User: The target is a DUF2492 family protein from Corallincola, and the binder is an antibody Fv.

Target: MTSIHGHKVLELILSSAPNQSLTELRQLVINNFGADAIYHTCSESDMDLDSLLAFFVARGKVAGDDGALNVDETKICQHH

Starting design: VH: QVQLVQSGAEVKKPGSSVKVSCKASGGSFSSSDFSWVRQAPGQGLEWMGGIILDLGTTNYAQKFQGRVTITADESTSTAYMELSSLRSEDTAVYYCARADSRRPTNVLDVWGQGTTVTVSS VL: QSVLTQPPSVSEAPRQRVTISCSGSSSNIGAFAVNWYQQLPGKAPKLLIYYNNKRASGVSDRFSGSKSGTSASLAISGLQSEDEADYYCAAIEFSTRGSVFGGGTQLTVL

Structure prediction before any mutation:
């Protein structure tokens, strides 16, 4: 089973309109990657979607109000 | 292993302020995020706020907005929580706790010993 | 009035199994991973479970966590007198971007 980098989830959210609710965002991710997908970040592995989203929201990578979610590109991890 | 040691117990009068310190050792201070959680006598845990060190941002529970200030001093590896305009219902044990910055800020895997603050006239 | 609802107390006999429930909403447990904390009498809280079902370092495999919809559960098997403590669930609350705790559950081993 291939782990999906959380950056791909952020890219998916960023490509969507900013009028998403939290529920819609979760469903979008599930539709694209599957309900049982496993995720990782630069420094953490073995995360389900719940854990990944907690990380994104807590660190401000996913911003905005329910119904108007957005990605804060200034808070995306810089690789290389 | 990260350890958190808090400042000692305080007795305060209503209307005054208290500043509790939380010194971290045994790990990289800047790779941790800190939360302050209080517990009134016989009551449950109540999140007050936190600081994300590498982003330099703070977040406070609405109940404490305007009365609480959370800061950190990287040179001494110490986080601080200051609560102003104290009232008797602020009598509680105040805990600092940390999360590894690689995890959500609410995964609090290290806790200080707690600081008892008593507000009485 | 806790955002996350837990029974105030539960009890069960030694060597038996107990579950502690935690009920939330789509803006917290429904969206974000649940953590569980143990607080022994007179002690600071201790992380037991994070990411819904992962045990923290040094935590016995008698402790397990699960989540379904907007509800989470902590299970403790093989109950021992040392398990007598208060147990708290916690999650991120989206509206505040901060942490919320359940009201706590006092476990008694009879």
């Amino acid at each position: 089973m291939t782990s999906i980098h959380g950056h791909k989830v952020l890219e998916l959210i960023l490509s969507s309109a900013p009028n998403q609710s939290l529920t819609e965002l979760r469903q979008l991710v599930i539709n694209n990657f599957g309900a049982d997908a496993i995720y990782h970040t630069c420094s953490e592995s073995d995360m389900d979607l719940d854990s990944l989203l907690a990380f994104f929201v807590a660190r401000g990578k996913v911003a905005g109000d329910d119904g108007a979610l957005n990605v804060d590109e200034t808070k995306i991890c810089q690789h290389h | 292993q990260v350890q958190l040691v808090q400042s000692g117990a305080e007795v305060k009068k209503p209307g005054s302020s208290v500043k509790v310190s939380c010194k971290a050792s045994g790990g990289s201070f800047s790779s941790s995020d800190f939360s302050w959680v209080r517990q009134a006598p016989g009551q449950g845990l109540e999140w007050m706020g936190g600081i994300i060190l590498d982003l330099g941002t703070t977040n406070y529970a609405q109940k404490f907005q305007g009365r609480v200030t959370i800061t950190a001093d990287e040179s001494t590896s110490t986080a601080y929580m200051e609560l102003s305009s104290l009232r008797s219902e602020d009598t509680a044990v105040y805990y600092c706790a940390r999360a590894d910055s690689r995890r959500p800020t609410n995964v609090l895997d290290v806790w200080g010993q707690g600081t008892t603050v008593t507000v009485s006239s | 009035q806790s955002v996350l609802t837990q029974p105030p107390s539960v009890s069960e006999a030694p060597r038996q199994r107990v579950t502690i429930s935690c009920s939330g909403s789509s803006s917290n447990i429904g969206a974000f991973a649940v953590n569980w904390y143990q607080q022994l009498p007179g002690k600071a809280p201790k992380l037991l479970i994070y990411y819904n079902n992962k045990r923290a370092s040094g935590v016995s495999d008698r402790f397990s966590g699960s989540k379904s919809g907007t509800s989470a559960s902590l299970a403790i098997s093989g109950l021992q007198s040392e398990d007598e403590a208060d147990y708290y669930c916690a999650a991120i609350e989206f509206s505040t971007r901060g942490s919320v705790f359940g009201g706590g559950t006092q476990l008694t081993v009879l």

How does it sit?

Advisor: VH D33 and VH D54 form salt bridges with the target's R59, while VH R103, VL K54 and VL K67 pair with its acidic E44, D46 and D50. VL F32 and VL F94 cover a hydrophobic patch around target L22 and V57. These structures and all binding effects are computed, not measured, and may be mistaken. Numbering runs sequentially along each chain, and residues without a VH or VL label are the target's.

User: In the first trial, do VH S101N with VL F32G, Y51F and I92V strengthen, weaken or preserve binding?

Advisor: They weaken it, by this estimate. No reliable pose emerges. Removing the VL F32 ring from the hydrophobic patch and the VL Y51 hydroxyl from beside E44 may both contribute.

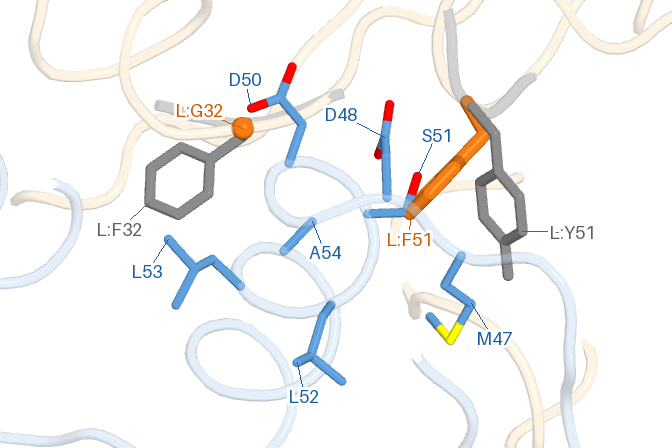
VL Y51F and F32G are overlaid on the earlier pose near M47, S51 and L53, with old side chains gray, new ones orange and target residues blue. The close-ups each come from a single predicted structure, whose polar contacts are dashed; only those that persist from model to model count as bonds in the text.

User: Verdict on VH S101A and P104S with VL A31V and I92L?

Advisor: Strongly beneficial, as predicted. VL V31 trades a backbone hydrogen bond to R26 for packing against L22 and R26. VL L92 settles against A54, V57 and A58, which isoleucine only grazed. The VH CDR3 backbone gains hydrogen bonds to R59 and S43, though some polar contacts elsewhere go. Fuller hydrophobic packing plausibly helps, but no mutation is isolated. All four carry forward.

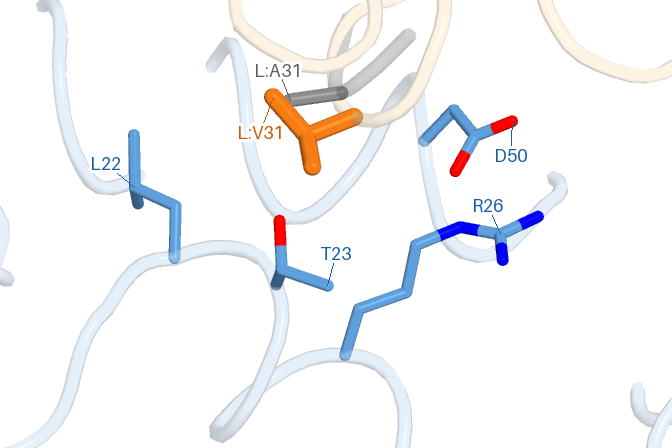
VL A31V is shown with L22 and R26.

User: Is VH S104G with VL Y50K, N52S and F94L better, worse or the same as the running best?

Advisor: Far worse, by prediction. VH G104 leaves A54, and hydrogen bonds from VL Y50 to E44 and VL N52 to D48 disappear. VL L94 still reaches the hydrophobic patch, so those other losses may matter more.

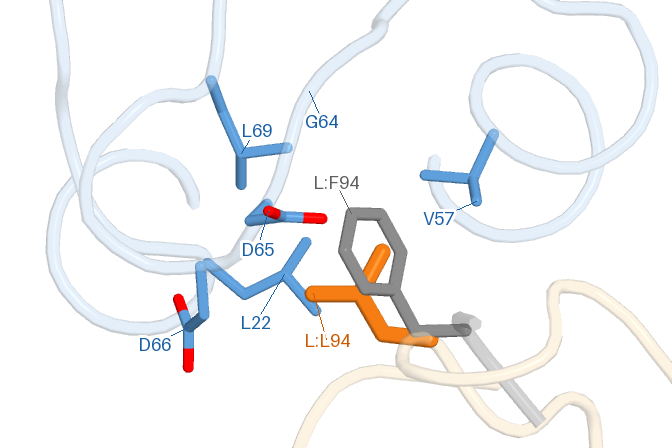
VL F94L is shown with L22, V57 and L69.

User: What is your estimate for VH A101S and L108M with VL L92I and E93D?

Advisor: Much weaker predicted binding, with no dependable pose. Reverting VL L92 may loosen packing on A54 and V57. VH L108 and VL E93 have no stable target contacts to explain a loss.

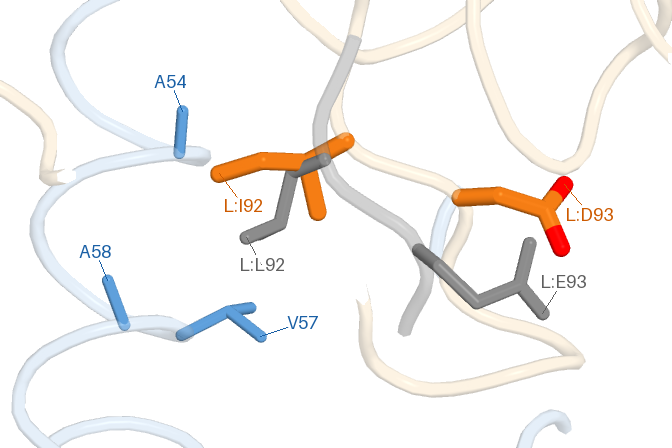
VL L92I and E93D are shown with A54, V57 and A58.

User: Verdict on VH D33F with VL S26Y, A33L and Y51H?

Advisor: Strongly detrimental, as modelled, and the pose is uncertain. Phenylalanine cannot keep the VH D33 salt bridge to R59, and leucine may crowd the spot where VL A33 bonds backbone to backbone with D50.

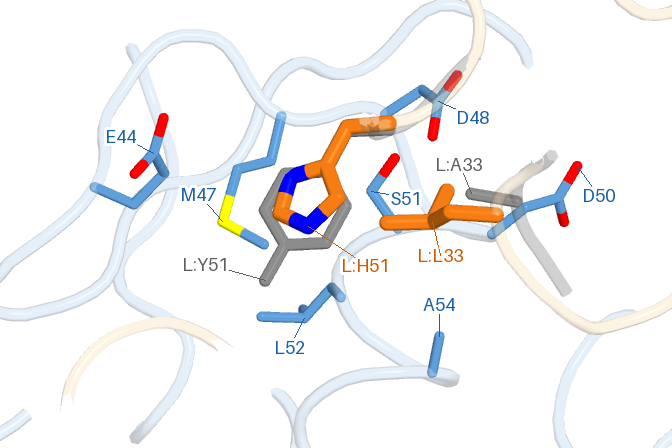
VL Y51H and A33L are overlaid on the earlier pose near E44, D50 and S51.

User: How do VH T105S and N106D with VL G30L and S99A compare with the running best?

Advisor: Better, by prediction. VL L30 keeps glycine's backbone bond to R26 and adds packing, plausibly against the arginine's nonpolar stem. VH S105 eases away from A58 and R59, VH D54 regains its salt bridge to R59, and the other two mutations make no lasting contact. All four are kept.

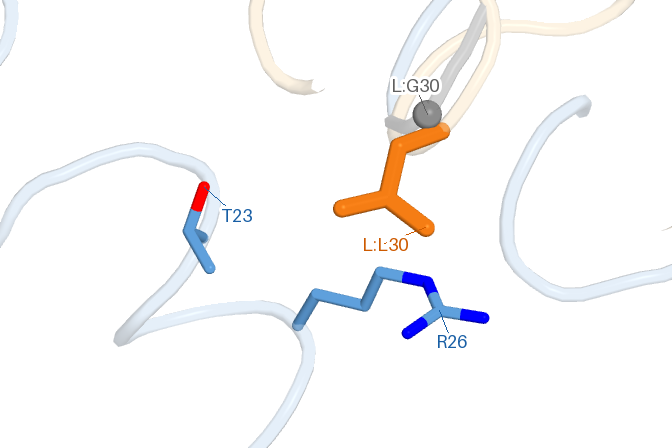
VL G30L is shown with T23 and R26.

User: Do VH L55Y and D100E with VL L30Q and F32W strengthen, weaken or preserve binding?

Advisor: They greatly weaken it, by this estimate. VH Y55 adds a hydrogen bond to R59's backbone, but VL Q30 only brushes R26. VL W32 still covers the patch, yet VL A33 loses its D50 bond and VL F94 leaves L22, suggesting that the larger ring displaces its neighbours.

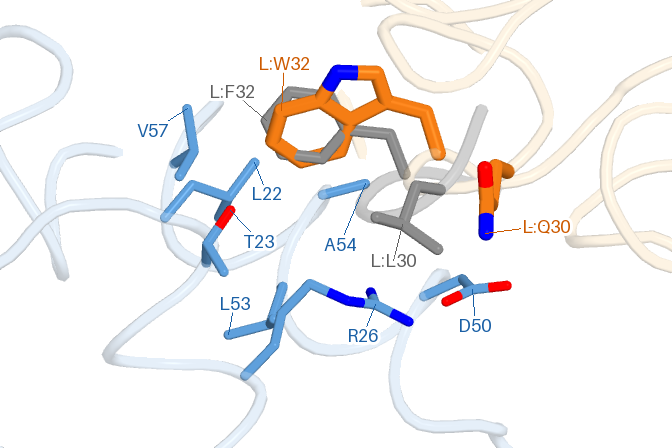
VL F32W and L30Q are shown with L22, R26 and D50.

User: Verdict on VH F34I and L53P with VL A56P and S95R?

Advisor: Beneficial, as predicted. None touches the target steadily before or after, and the VH D54 salt bridge goes, so contacts don't explain the gain. All four join the running best.

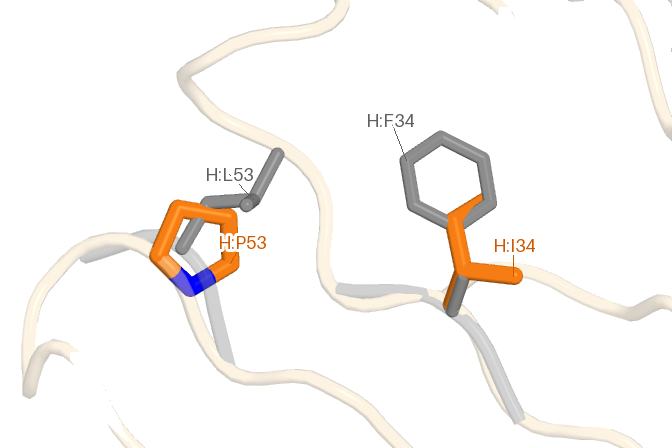
VH F34I and L53P are shown with no target residue close enough to draw.

User: Is VH A101S with VL L30I, V31G and Y50N better, worse or the same?

Advisor: Worse, by prediction. VH S101 keeps the backbone bond to R59, but VL I30 lets go of R26, VL G31 loses L22, and VL A33 loses its D50 bond. The VL CDR1 loop seems less well seated.

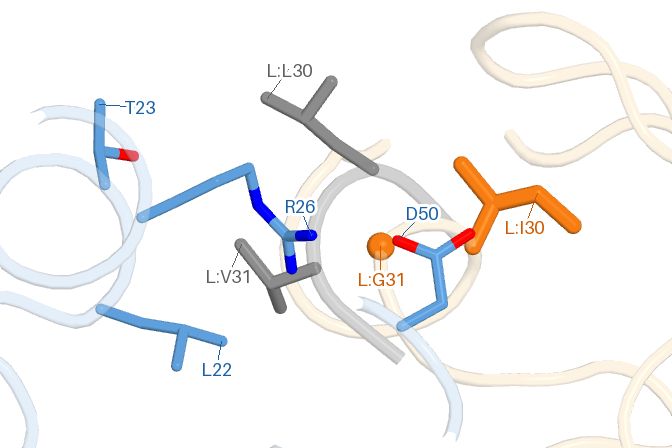
VL V31G and L30I are shown with L22, R26 and D50.

User: Your best estimate for VH R102L, R103I and S104E with VL F94N?

Advisor: Predicted binding weakens sharply, and no clear pose forms. The mutations remove the VH R103 charge that pairs with E44 and the VL F94 ring that covers L22, V57 and L69. Either loss could hurt.

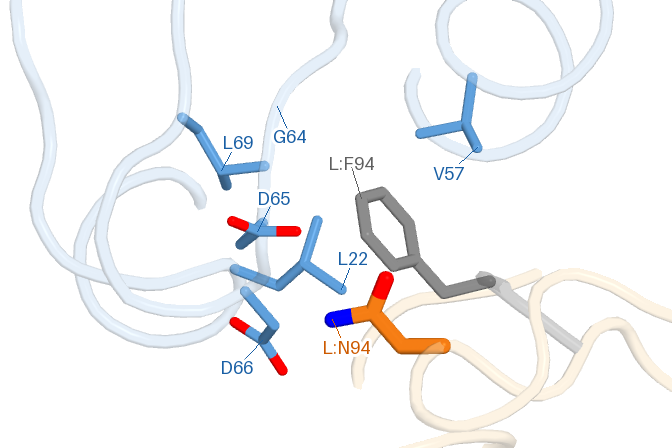
VL F94N is overlaid on the earlier pose near L22, V57 and L69.

User: Verdict on VH S105V with VL F32W, A33S and L92V?

Advisor: Strongly detrimental, as computed. Both valines touch A58, but VL V92 gives up A54 and V57, and VL W32 leaves the hydrophobic patch. VL S33 bonds to S51 in place of D50's backbone. Uncovering the patch is a likely cost.

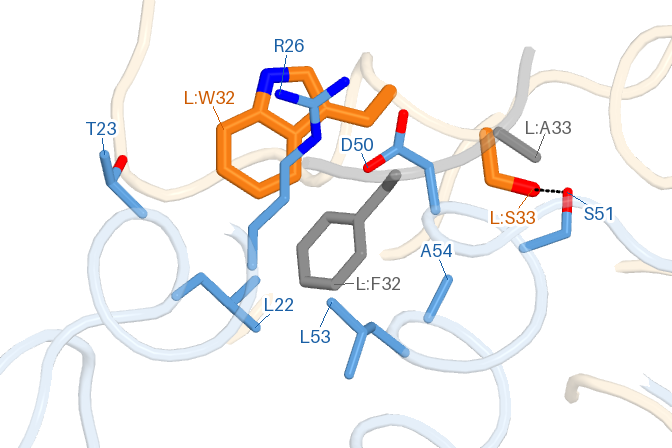
VL F32W and A33S are shown with L22, D50 and S51.

User: How does VH S105T with VL F32G, Y50L and F94Y compare?

Advisor: Worse, by prediction. VH T105 rests on A58 and R59 again, but VL G32 vacates the patch. VL Y94 holds L22 and V57 while losing the loop from G64 to L69, perhaps because its hydroxyl fits poorly.

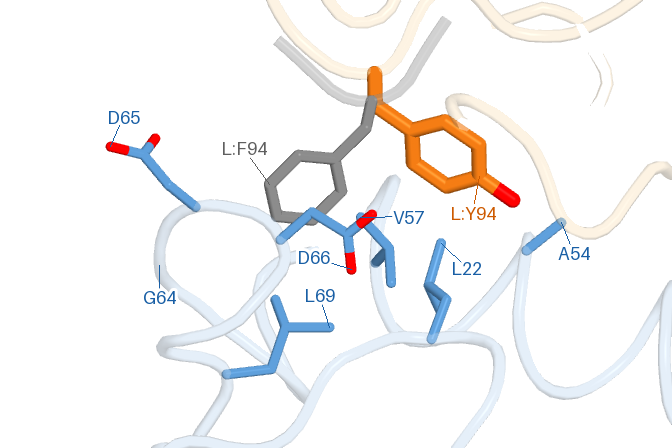
VL F94Y is shown with L22, V57, G64 and L69.

User: Do VH D33S and A101P with VL S26V and L30V strengthen, weaken or preserve binding?

Advisor: They greatly weaken it, by this estimate. VH P101 retains the backbone bond to R59, but that arginine loses its salt bridge with VH D33 and its packing with VH L55. VL V30 merely grazes R26. Loosening both target arginines probably contributes.

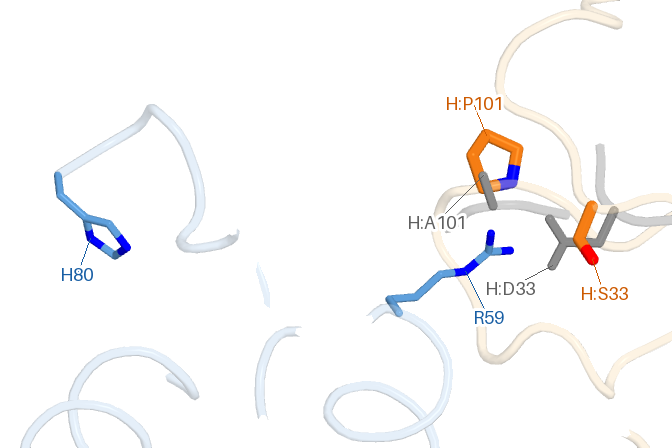
VH A101P and D33S are shown with R59 and H80.

User: Verdict on VL L30M, V31T, Y50Q and N52K?

Advisor: Strongly detrimental, as modelled. VL K52 turns a hydrogen bond with D48 into a salt bridge, and VL T31 still meets L22. However, VL M30 loses packing on R26, VL A33 its D50 bond, and VL Y51 its M47 contact. Added charge pairing apparently cannot offset the poorer fit.

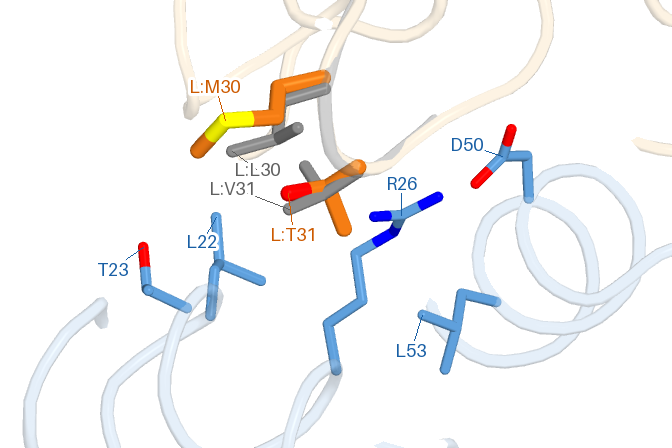
VL V31T and L30M are shown with L22, R26 and D50.

User: Is the variant with VH D33E, R102E, R103P and S105D better, worse or the same?

Advisor: Far worse, by prediction, with no trustworthy pose. VH CDR3 loses the arginines that meet S43 and E44 and gains acids, which this acidic stretch may repel.

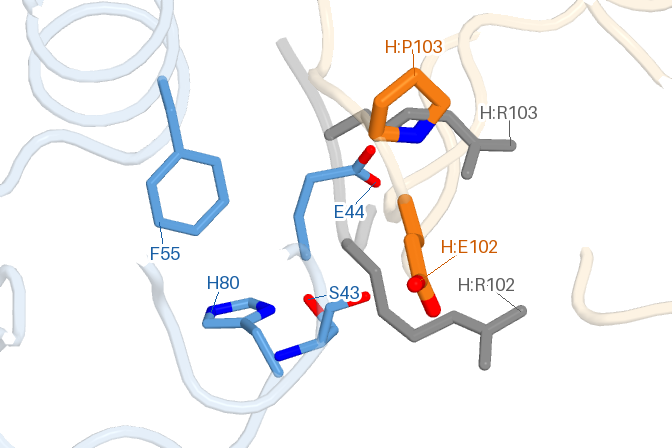
VH R102E and R103P are overlaid on the earlier pose near S43 and E44.

User: Your estimate for VH L55F and S104M with VL Y51K and K54H?

Advisor: Much weaker predicted binding, and the pose is unresolved. Likely costs are the VL Y51 ring against M47 and S51, and the VL K54 bonds to E44 and the backbone of S45 and D46.

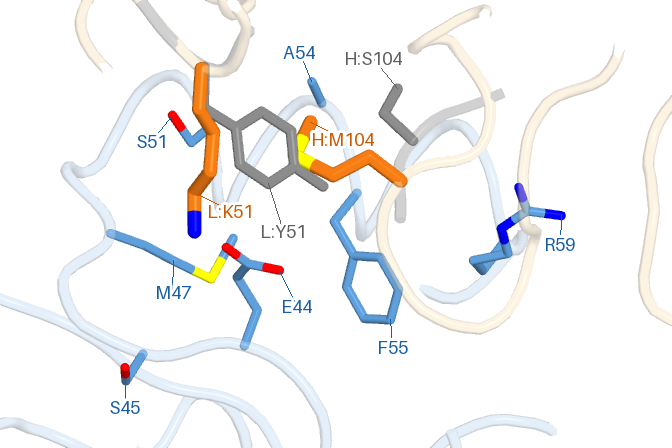
VL Y51K and VH S104M are overlaid on the earlier pose near E44, M47 and A54.

User: Which design is best overall?

Advisor: The one from the eighth trial, predicted to be far better than the start. It carries VH F34I, L53P, S101A, P104S, T105S and N106D, and VL G30L, A31V, A56P, I92L, S95R and S99A.

Final design: VH: QVQLVQSGAEVKKPGSSVKVSCKASGGSFSSSDISWVRQAPGQGLEWMGGIIPDLGTTNYAQKFQGRVTITADESTSTAYMELSSLRSEDTAVYYCARADARRSSDVLDVWGQGTTVTVSS VL: QSVLTQPPSVSEAPRQRVTISCSGSSSNILVFAVNWYQQLPGKAPKLLIYYNNKRPSGVSDRFSGSKSGTSASLAISGLQSEDEADYYCAALEFRTRGAVFGGGTQLTVL

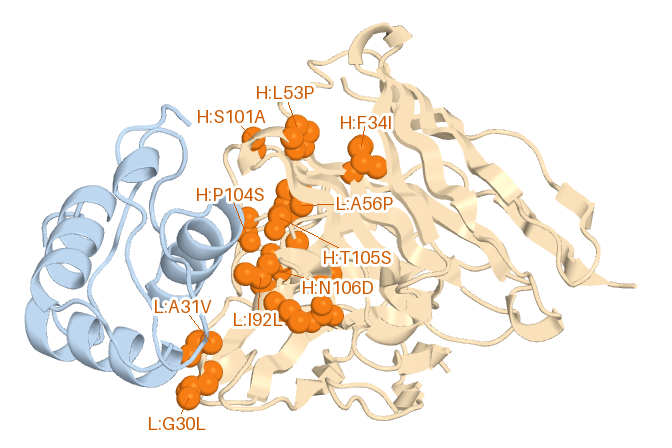
The final complex shows the target in pale blue, the binder in pale orange and side chains changed from the start as orange spheres.

User: What does this target want from a binder?

Advisor: The predictions favor hydrophobic cover around L22, A54 and V57, from phenylalanines at VL 32 and 94, valine at VL 31 and leucine at VL 92. They also favor leucine at VL 30 against R26 and a small VL A33 with its backbone bonded to D50.

For R59, they favor an acidic VH D33, packing from VH L55 and backbone bonds from VH CDR3. The acidic stretch from E44 to D50 suits the basic VH R103, VL K54 and VL K67, alongside the VL Y51 ring and VL N52 amide.

Since mutations come in groups, the warnings are inferences: avoid glycine or tryptophan at VL 32, replacing VL L30 or VL F94, stripping the VH CDR3 arginines, and gaining salt bridges at the expense of close packing.